Mutating a minibinder against a PKD domain-containing protein

A leucine near the C-terminus of the target sequence stands out in this site: it sits in a strand that the binder pairs with from both sides, and binder side chains from a loop and a helix gather around it. The target is a PKD domain-containing protein from Tetrasphaera jenkinsii, possibly a single domain of it, and the binder is a 94-residue minibinder.

Target sequence: MAMITDAFHKTPLAAPQLTMQPPGGKTLVTLPNFFQVSWPDRGVLPGELDTLSAADWFGMNITLKPELNSITYSFGDGSTVGPTLNLGGPYPSGDITKTFDEAGEFQVSADAVYTGWVSIDGSEWIEIPGTVAIAGTPERVSVKTARNSLYLS

Starting binder: MEKKLEPSEELQEVMNLIAERIVKYFDPDEIDARFILEKDENGEKYVRLIVRFDDGKEFEVSKKAPSFDEDSIVKVFQELGPLLIEKIKEEMEN

In silico complex, binder last:
């Protein structure tokens, strides 16, 4: 099991990609922003099988299946959302939102935690102890101040 | 005397979109946008949009409104945003 745990930790697991609406990395104080996670074309995706070389494993067929345990969203101001399995969505219905209280430059990111399963020579799936954390690439968000007022004269 | 009003959720959303577009186009550090519903001496209804930038520059557009009900005001606000942006672009080019 220790060798299988080590192999899982070395798996090139897909890092989550975070996008924001409004696009372009600029937003306003008080404006709700909508975040969404997607997966890149590279790495082993959640649920994607990864079969190890039998030559490295004494002729055994070792198959790993990563599973997404959680996503944690970090907004750069100390606030977070998660752990959650909610991948967010676009305006107006997305569940992962953030409204910034102050202007500034913030690094926003989504970080994944994976668990894994192993099958040895076609065995039933066995849960691999522990988790693997995969950091997503941070995105810069510039938050500007805008005051809106409505008057009757 | 001007009386501050509380915009509906829909109207606030339009006001926020206008502010977002101004910030995106001109990249100021701060803006103050005032939307003013007013009548002239003949009772004609207008909406005036005044935007003040962090450098103190101020820009204004206005448009006649058929009424001050929400549906009419939303439409006028949607028309005012692009007009203001074009006015700012023209003045920055000169």
């Amino acid at each position: 099991m220790a060798m299988i745990t080590d192999a899982f930790h070395k798996t090139p697991l897909a890092a989550p990609q975070l996008t924001m609406q409004p696009p372009g990395g600029k937003t306003l104080v008080t404006l709700p922003n909508f975040f969404q996670v997607s997966w890149p074309d590279r790495g082993v995706l959640p649920g994607e099988l990864d079969t190890l070389s039998a030559a490295d494993w004494f002729g055994m067929n070792i198959t790993l299946k990563p599973e997404l345990n959680s996503i944690t969203y970090s907004f750069g101001d100390g606030s977070t959302v998660g752990p959650t399995l909610n991948l967010g969505g676009p305006y107006p219905s997305g569940d992962i939102t953030k409204t910034f209280d102050e202007a500034g430059e913030f690094q926003v990111s989504a970080d994944a935690v994976y668990t894994g399963w192993v099958s040895i020579d076609g065995s039933e799936w066995i849960e691999i102890p522990g988790t693997v954390a995969i950091a997503g690439t941070p995105e810069r968000v510039s938050v500007k101040t805008a005051r809106n007022s409505l008057y009757l004269s | 005397m001007e009386k501050k009003l509380e915009p509906s959720e829909e109207l606030q959303e339009v006001m926020n979109l206008i502010a977002e577009r101004i910030v995106k186009y001109f990249d100021p550090d701060e803006i103050d946008a005032r939307f003013i519903l007013e009548k002239d001496e003949n009772g004609e209804k207008y909406v005036r949009l005044i935007v003040r930038f962090d450098d103190g520059k101020e820009f204004e557009v206005s448009k006649k409104a058929p009424s001050f009900d929400e549906d009419s005001i939303v439409k006028v606000f949607q028309e005012l945003g692009p007009l203001l942006i074009e006015k700012i672009k023209e003045e920055m080019e000169n």

All structures and outcomes here come from comparing computed models, and none is measured.

That leucine is target L150. The binder's first strand forms backbone hydrogen bonds along target T145 to S153, while its N-terminal loop bonds to target L150 and L152. Its first helix lies across target P22, L28 and L31, and binder D27 forms salt bridges with target K26 and K144. Every mutation is made in the binder, and each variant is compared with the parent sequence, meaning the best design so far.

1. E2L ranks about level with the parent sequence and is not kept. In the N-terminal loop, leucine rests against target Y151 and S153 just as glutamate does, so the negative charge seems to matter little here.

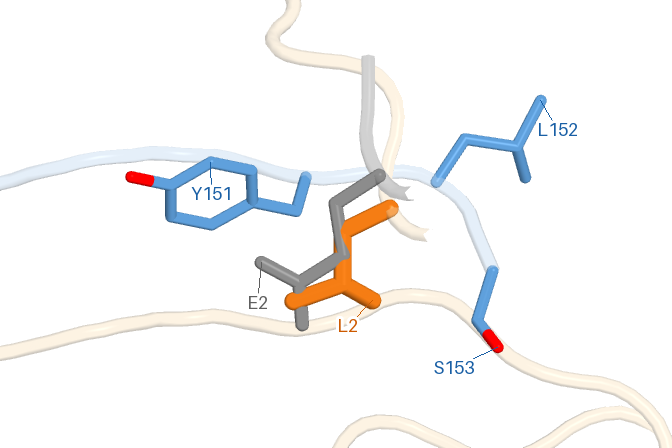
E2L beside target Y151, L152 and S153, with the old side chain in gray, the new one in orange and target residues in blue. Dashes in these pictures mark polar contacts in a single prediction; the description keeps to bonds found in a majority of the models.

2. I36S is predicted to be harmless but brings no gain, so the parent sequence stays. This first-strand isoleucine lies against target Y151, which the small, polar serine hardly reaches. Binder E2 also loses contact with target Y151, and binder P7 with target L150, suggesting that these contacts are dispensable.

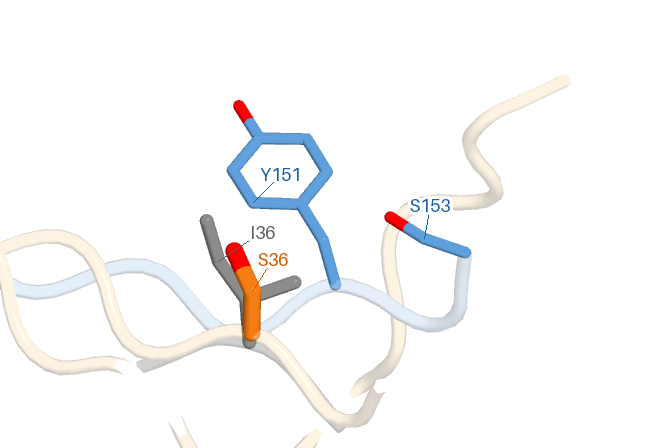
I36S shown with target Y151 and S153.

3. E13A+A19K ranks lower and is dropped. In the first helix, E13 hydrogen-bonds to target Y91, and A19 lightly brushes target L28, A146 and N148. The model cannot place the variant reliably, so its contacts are unknown. Alanine cannot make the side-chain hydrogen bond, and lysine may be too long for its space; either could be responsible.

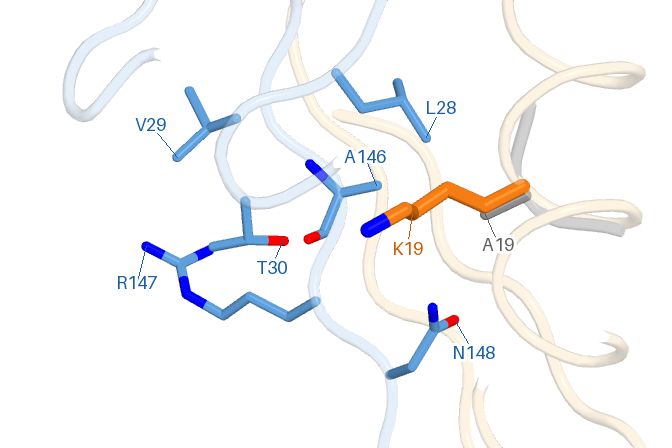
A19K, overlaid on the parent sequence's pose, near target L28, A146 and N148.

4. A19S leaves the ranking essentially unchanged and is set aside. Serine is only a little larger than alanine, and it turns a glancing contact with target N148 into a hydrogen bond. That bond may only repay the cost of taking a hydroxyl out of water.

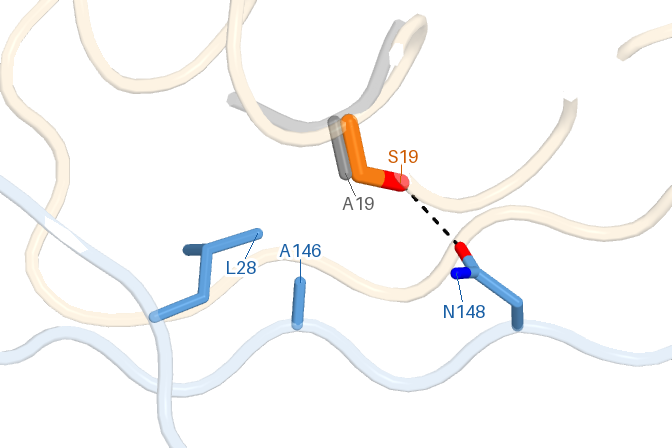
A19S among target L28, A146 and N148.

5. F68Y is neither superior nor inferior by the score, and phenylalanine stays. The original ring, in a binder loop, leans on target L152, whereas tyrosine only grazes it. Close contact here appears to contribute little.

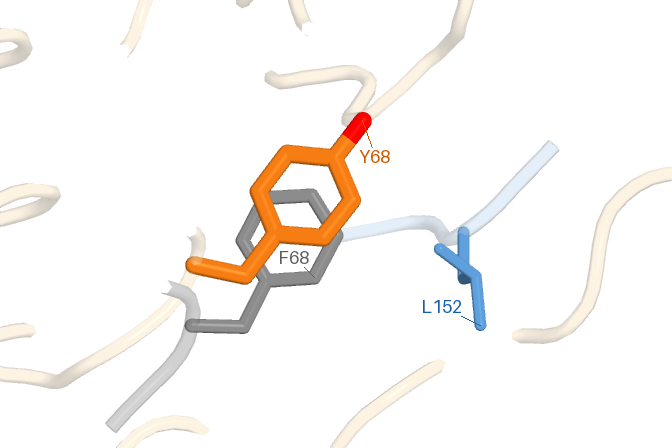
F68Y next to target L152.

6. E2D+L5T is about as likely to bind as the parent sequence, by the model, and is not adopted. In the N-terminal loop, aspartate stays against target Y151 and gains a hydrogen bond to S153. Threonine retains the backbone bond and contact with target L150 but gives up leucine's reach to Y151 and L152. The effects may cancel, or both may be small.

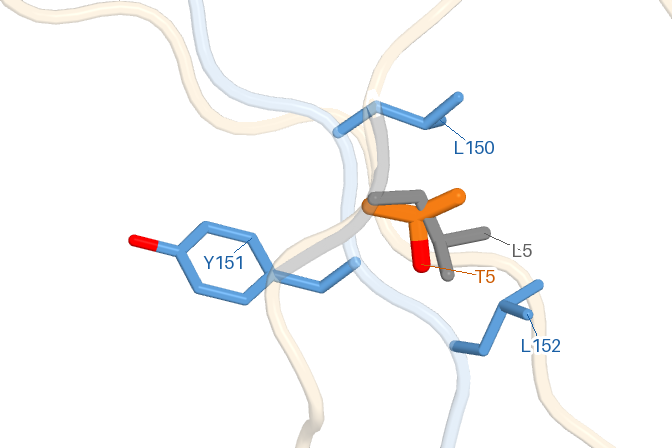
L5T alongside target L150, Y151 and L152.

7. E30R has no clear effect on predicted binding, so the parent sequence stands. Glutamate, at the start of the first strand, touches target T145, while arginine scarcely does. Tolerance of a charge reversal suggests that the interface depends little on this side chain.

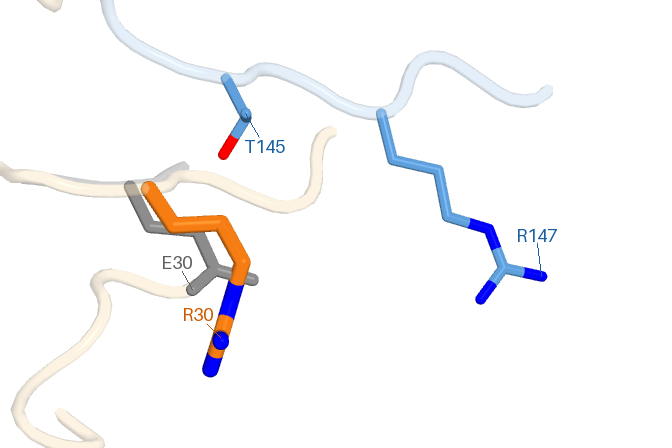
E30R near target T145 and R147.

8. E38H ranks about the same and is not carried forward. At the other end of that strand, histidine replaces a faint contact with a hydrogen bond to target S153, and binder K39 gains a backbone bond to the same residue. Bonds to the last residue of a chain may be too exposed to add much.

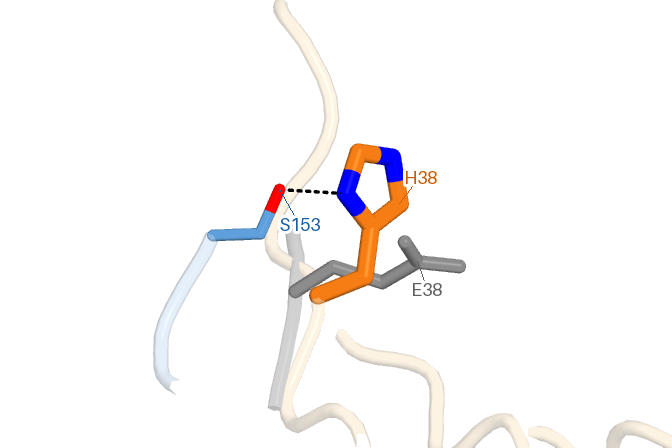
E38H beside target S153.

9. E2L+A33V is predicted to be neutral, and neither mutation is kept. Leucine again meets target Y151 and S153, and valine preserves the first strand's backbone bonds to target R147 and S149. Binder M15 and F35 gain contact with target L150, and F35 with N148 too, but binder D29 loses its salt bridge to target K144 and its backbone bond to T145. These shifts may offset one another.

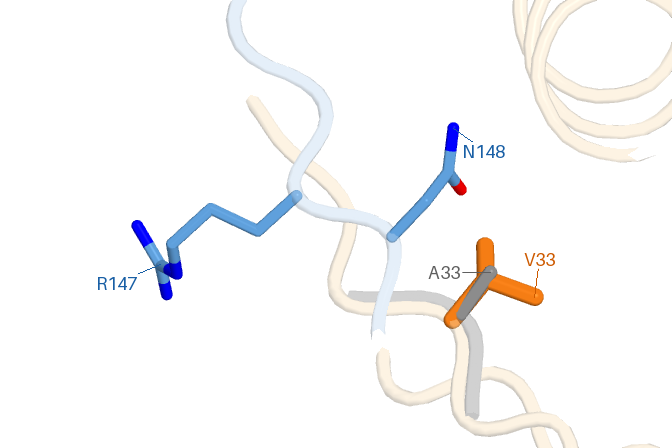
A33V shown with target R147 and N148.

10. E20L+L37I is predicted to boost binding and becomes the parent sequence. In the first helix, glutamate touches only target P22, while leucine also reaches T27 and L28, a largely nonpolar patch suited to a hydrocarbon side chain. In the strand, isoleucine keeps the contacts with target L150 and L152 and the backbone bonds. Binder M15 and F35 gain contact with target L150, and binder K24 with target K26, while the binder's D29 salt bridge and its I36 and F68 contacts lapse. E20L looks the likelier source of the gain, but neither mutation is tested alone.

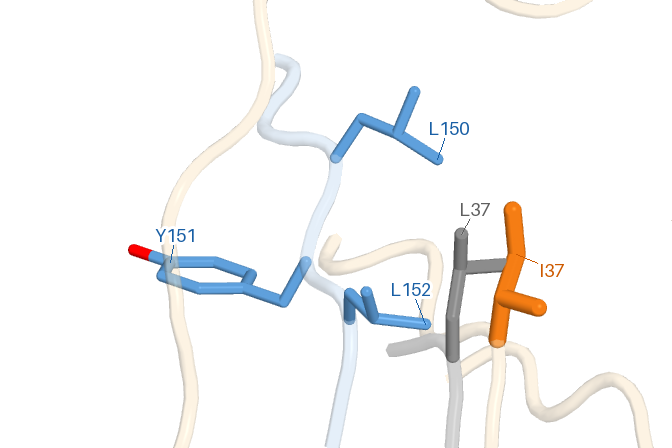
L37I alongside target L150, Y151 and L152.

11. R34I+F35V ranks far lower and is discarded. In the middle of the first strand, R34 lies against target Y151, while F35 contacts target N148 and L150 and makes backbone bonds to S149 and Y151. No dependable bound arrangement emerges for the variant. Valine may be too short to fill the ring's space, or the long arginine may be missed.

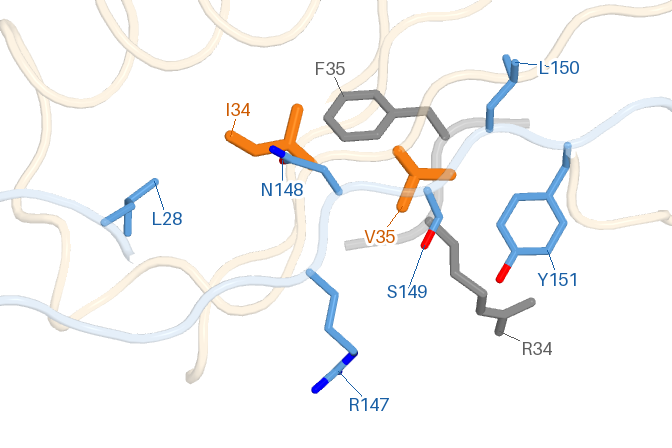
R34I+F35V with target L28 and the stretch from R147 to Y151.

12. E2Q is on a par with the parent sequence by the score and is not retained. Glutamine removes the charge but keeps the contact with target Y151, in line with this loop position's tolerance of leucine and aspartate.

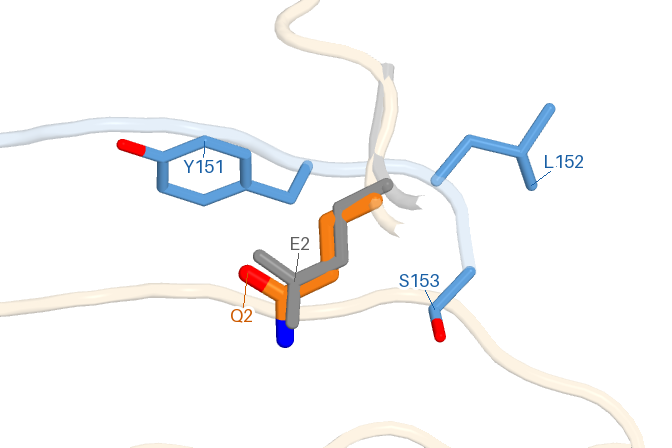
E2Q near target Y151, L152 and S153.

13. E13R+L20F is predicted to diminish binding, so both first-helix positions stay as they are. Arginine loses glutamate's hydrogen bond to target Y91 and makes only slight contact with it. Phenylalanine meets target P22, T27 and L28, as leucine does. The lost bond or a poorer fit of the bulky ring could explain the drop.

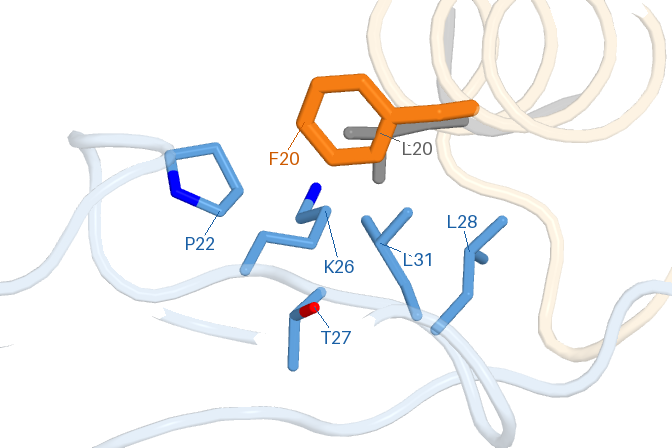
L20F among target P22, K26, T27, L28 and L31.

14. L5R+F35L is predicted to be harmless, without earning a place in the parent sequence. Arginine keeps the loop's backbone bond and its contacts with target L150 and L152, though not Y151. Leucine keeps the strand pairing and target L150 but loses N148, and contacts from binder E13, M15 and E38 also fall away. In this combination, at least, position 35 does not need an aromatic ring.

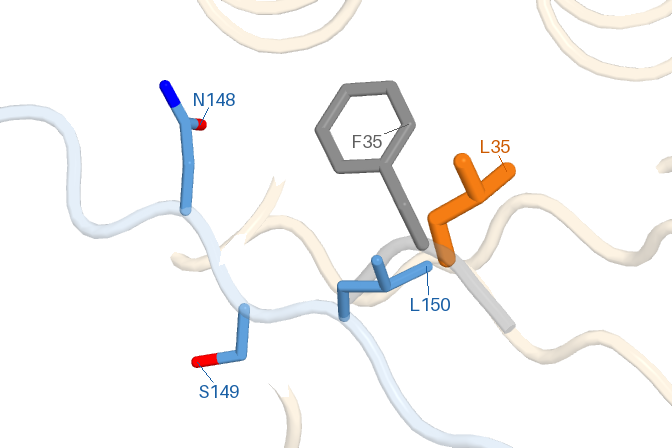
F35L beside target N148, S149 and L150.

15. K24Q is superior by the score and is carried forward. Near the end of the first helix, lysine hydrogen-bonds to the backbone of target P23 and rests against target K26. Glutamine bonds to the backbone of both. Binder M15 gains a backbone hydrogen bond to target N148 and binder L20 reaches target L31, while binder E13 sits less closely against target Y91. A neutral amide may suit this spot because it donates hydrogen bonds without placing a positive charge beside the target's lysine.

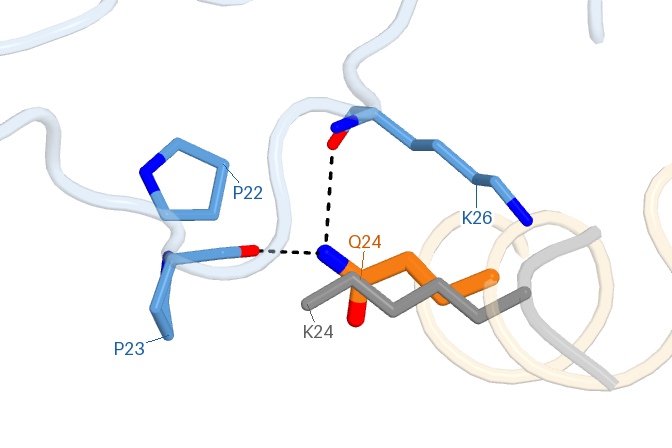
K24Q near target P22, P23 and K26.

16. F35Y+V76A is more likely to bind, by the model, and becomes the parent sequence. Tyrosine keeps phenylalanine's contacts with target N148 and L150 and the same strand pairing. Position 76, in the second helix, has no consistent target contact with either side chain. Binder M15 loses its bond to target N148 and its contact with L150, and binder Q24 loses its bond to target K26. The contacts do not explain the gain, and neither mutation can be credited alone.

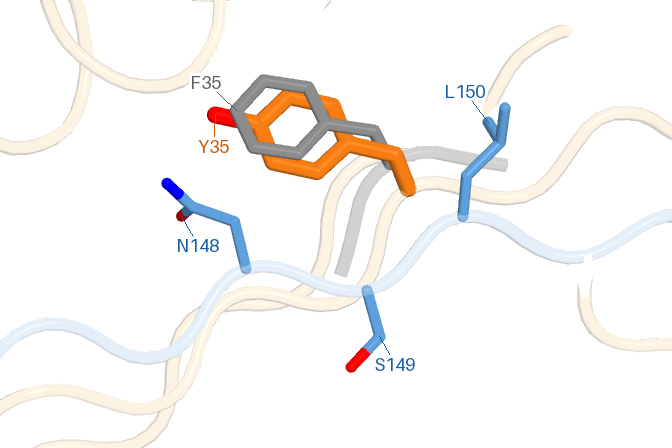
F35Y shown with target N148, S149 and L150.

17. E38D ranks level with the parent sequence and is not kept. The shorter acid still touches target S153 from the end of the first strand, and binder E2 regains contact with that residue. As with histidine, the choice of side chain here seems to matter little.

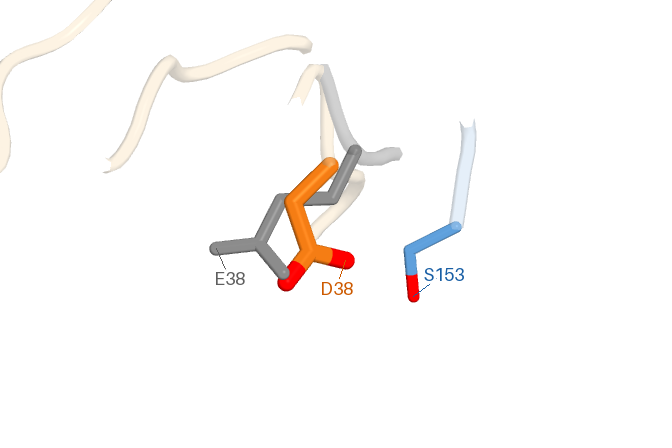
E38D next to target S153.

The best design overall is variant 16, which carries E20L+K24Q+F35Y+L37I+V76A. It ranks far higher than the starting binder, and its interface is predicted with confidence.

Final binder: MEKKLEPSEELQEVMNLIALRIVQYFDPDEIDARYIIEKDENGEKYVRLIVRFDDGKEFEVSKKAPSFDEDSIVKAFQELGPLLIEKIKEEMEN

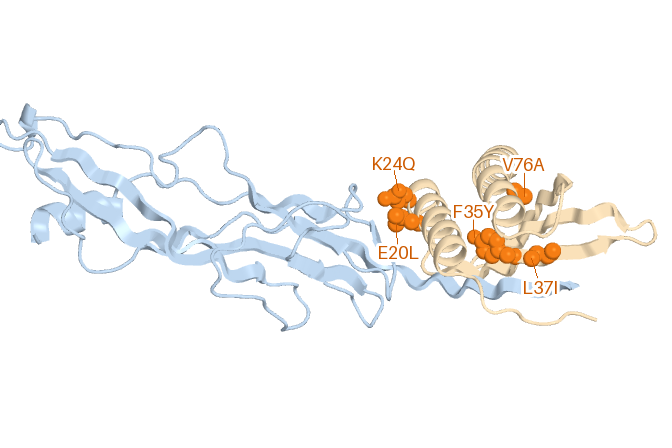
The final complex, with the target in pale blue, the binder in pale orange and the side chains that differ from the start as orange spheres.

For this target, the predictions favor a binder that pairs with the terminal strand from both sides. Binder D29, I31, A33, Y35 and I37 supply backbone bonds along target T145 to S153, and binder K3 and L5 hold the other edge. Target L150 is surrounded by nonpolar or aromatic side chains from binder L5, P7, L11, Y35, I37 and F77. Position 35 appears to want a sizeable one, such as tyrosine, phenylalanine or leucine, and position 37 accepts leucine or isoleucine.

Along the binder's first helix and the loop after it, the favored pattern is a small residue at 19, leucine at 20 against target P22 and L28, neutral glutamine at 24 bonding to the backbone of target P23, and aspartate at 27 pairing with target K26 and K144. The combinations to avoid, by the model, are E13A+A19K, E13R+L20F and especially R34I+F35V. Keeping binder E13 and R34 is therefore prudent, although neither is tested alone and E13 is not among the final contacts. The substitutions tried at binder positions 2, 30, 36, 38 and 68 offer no predicted gain, even when they add a hydrogen bond.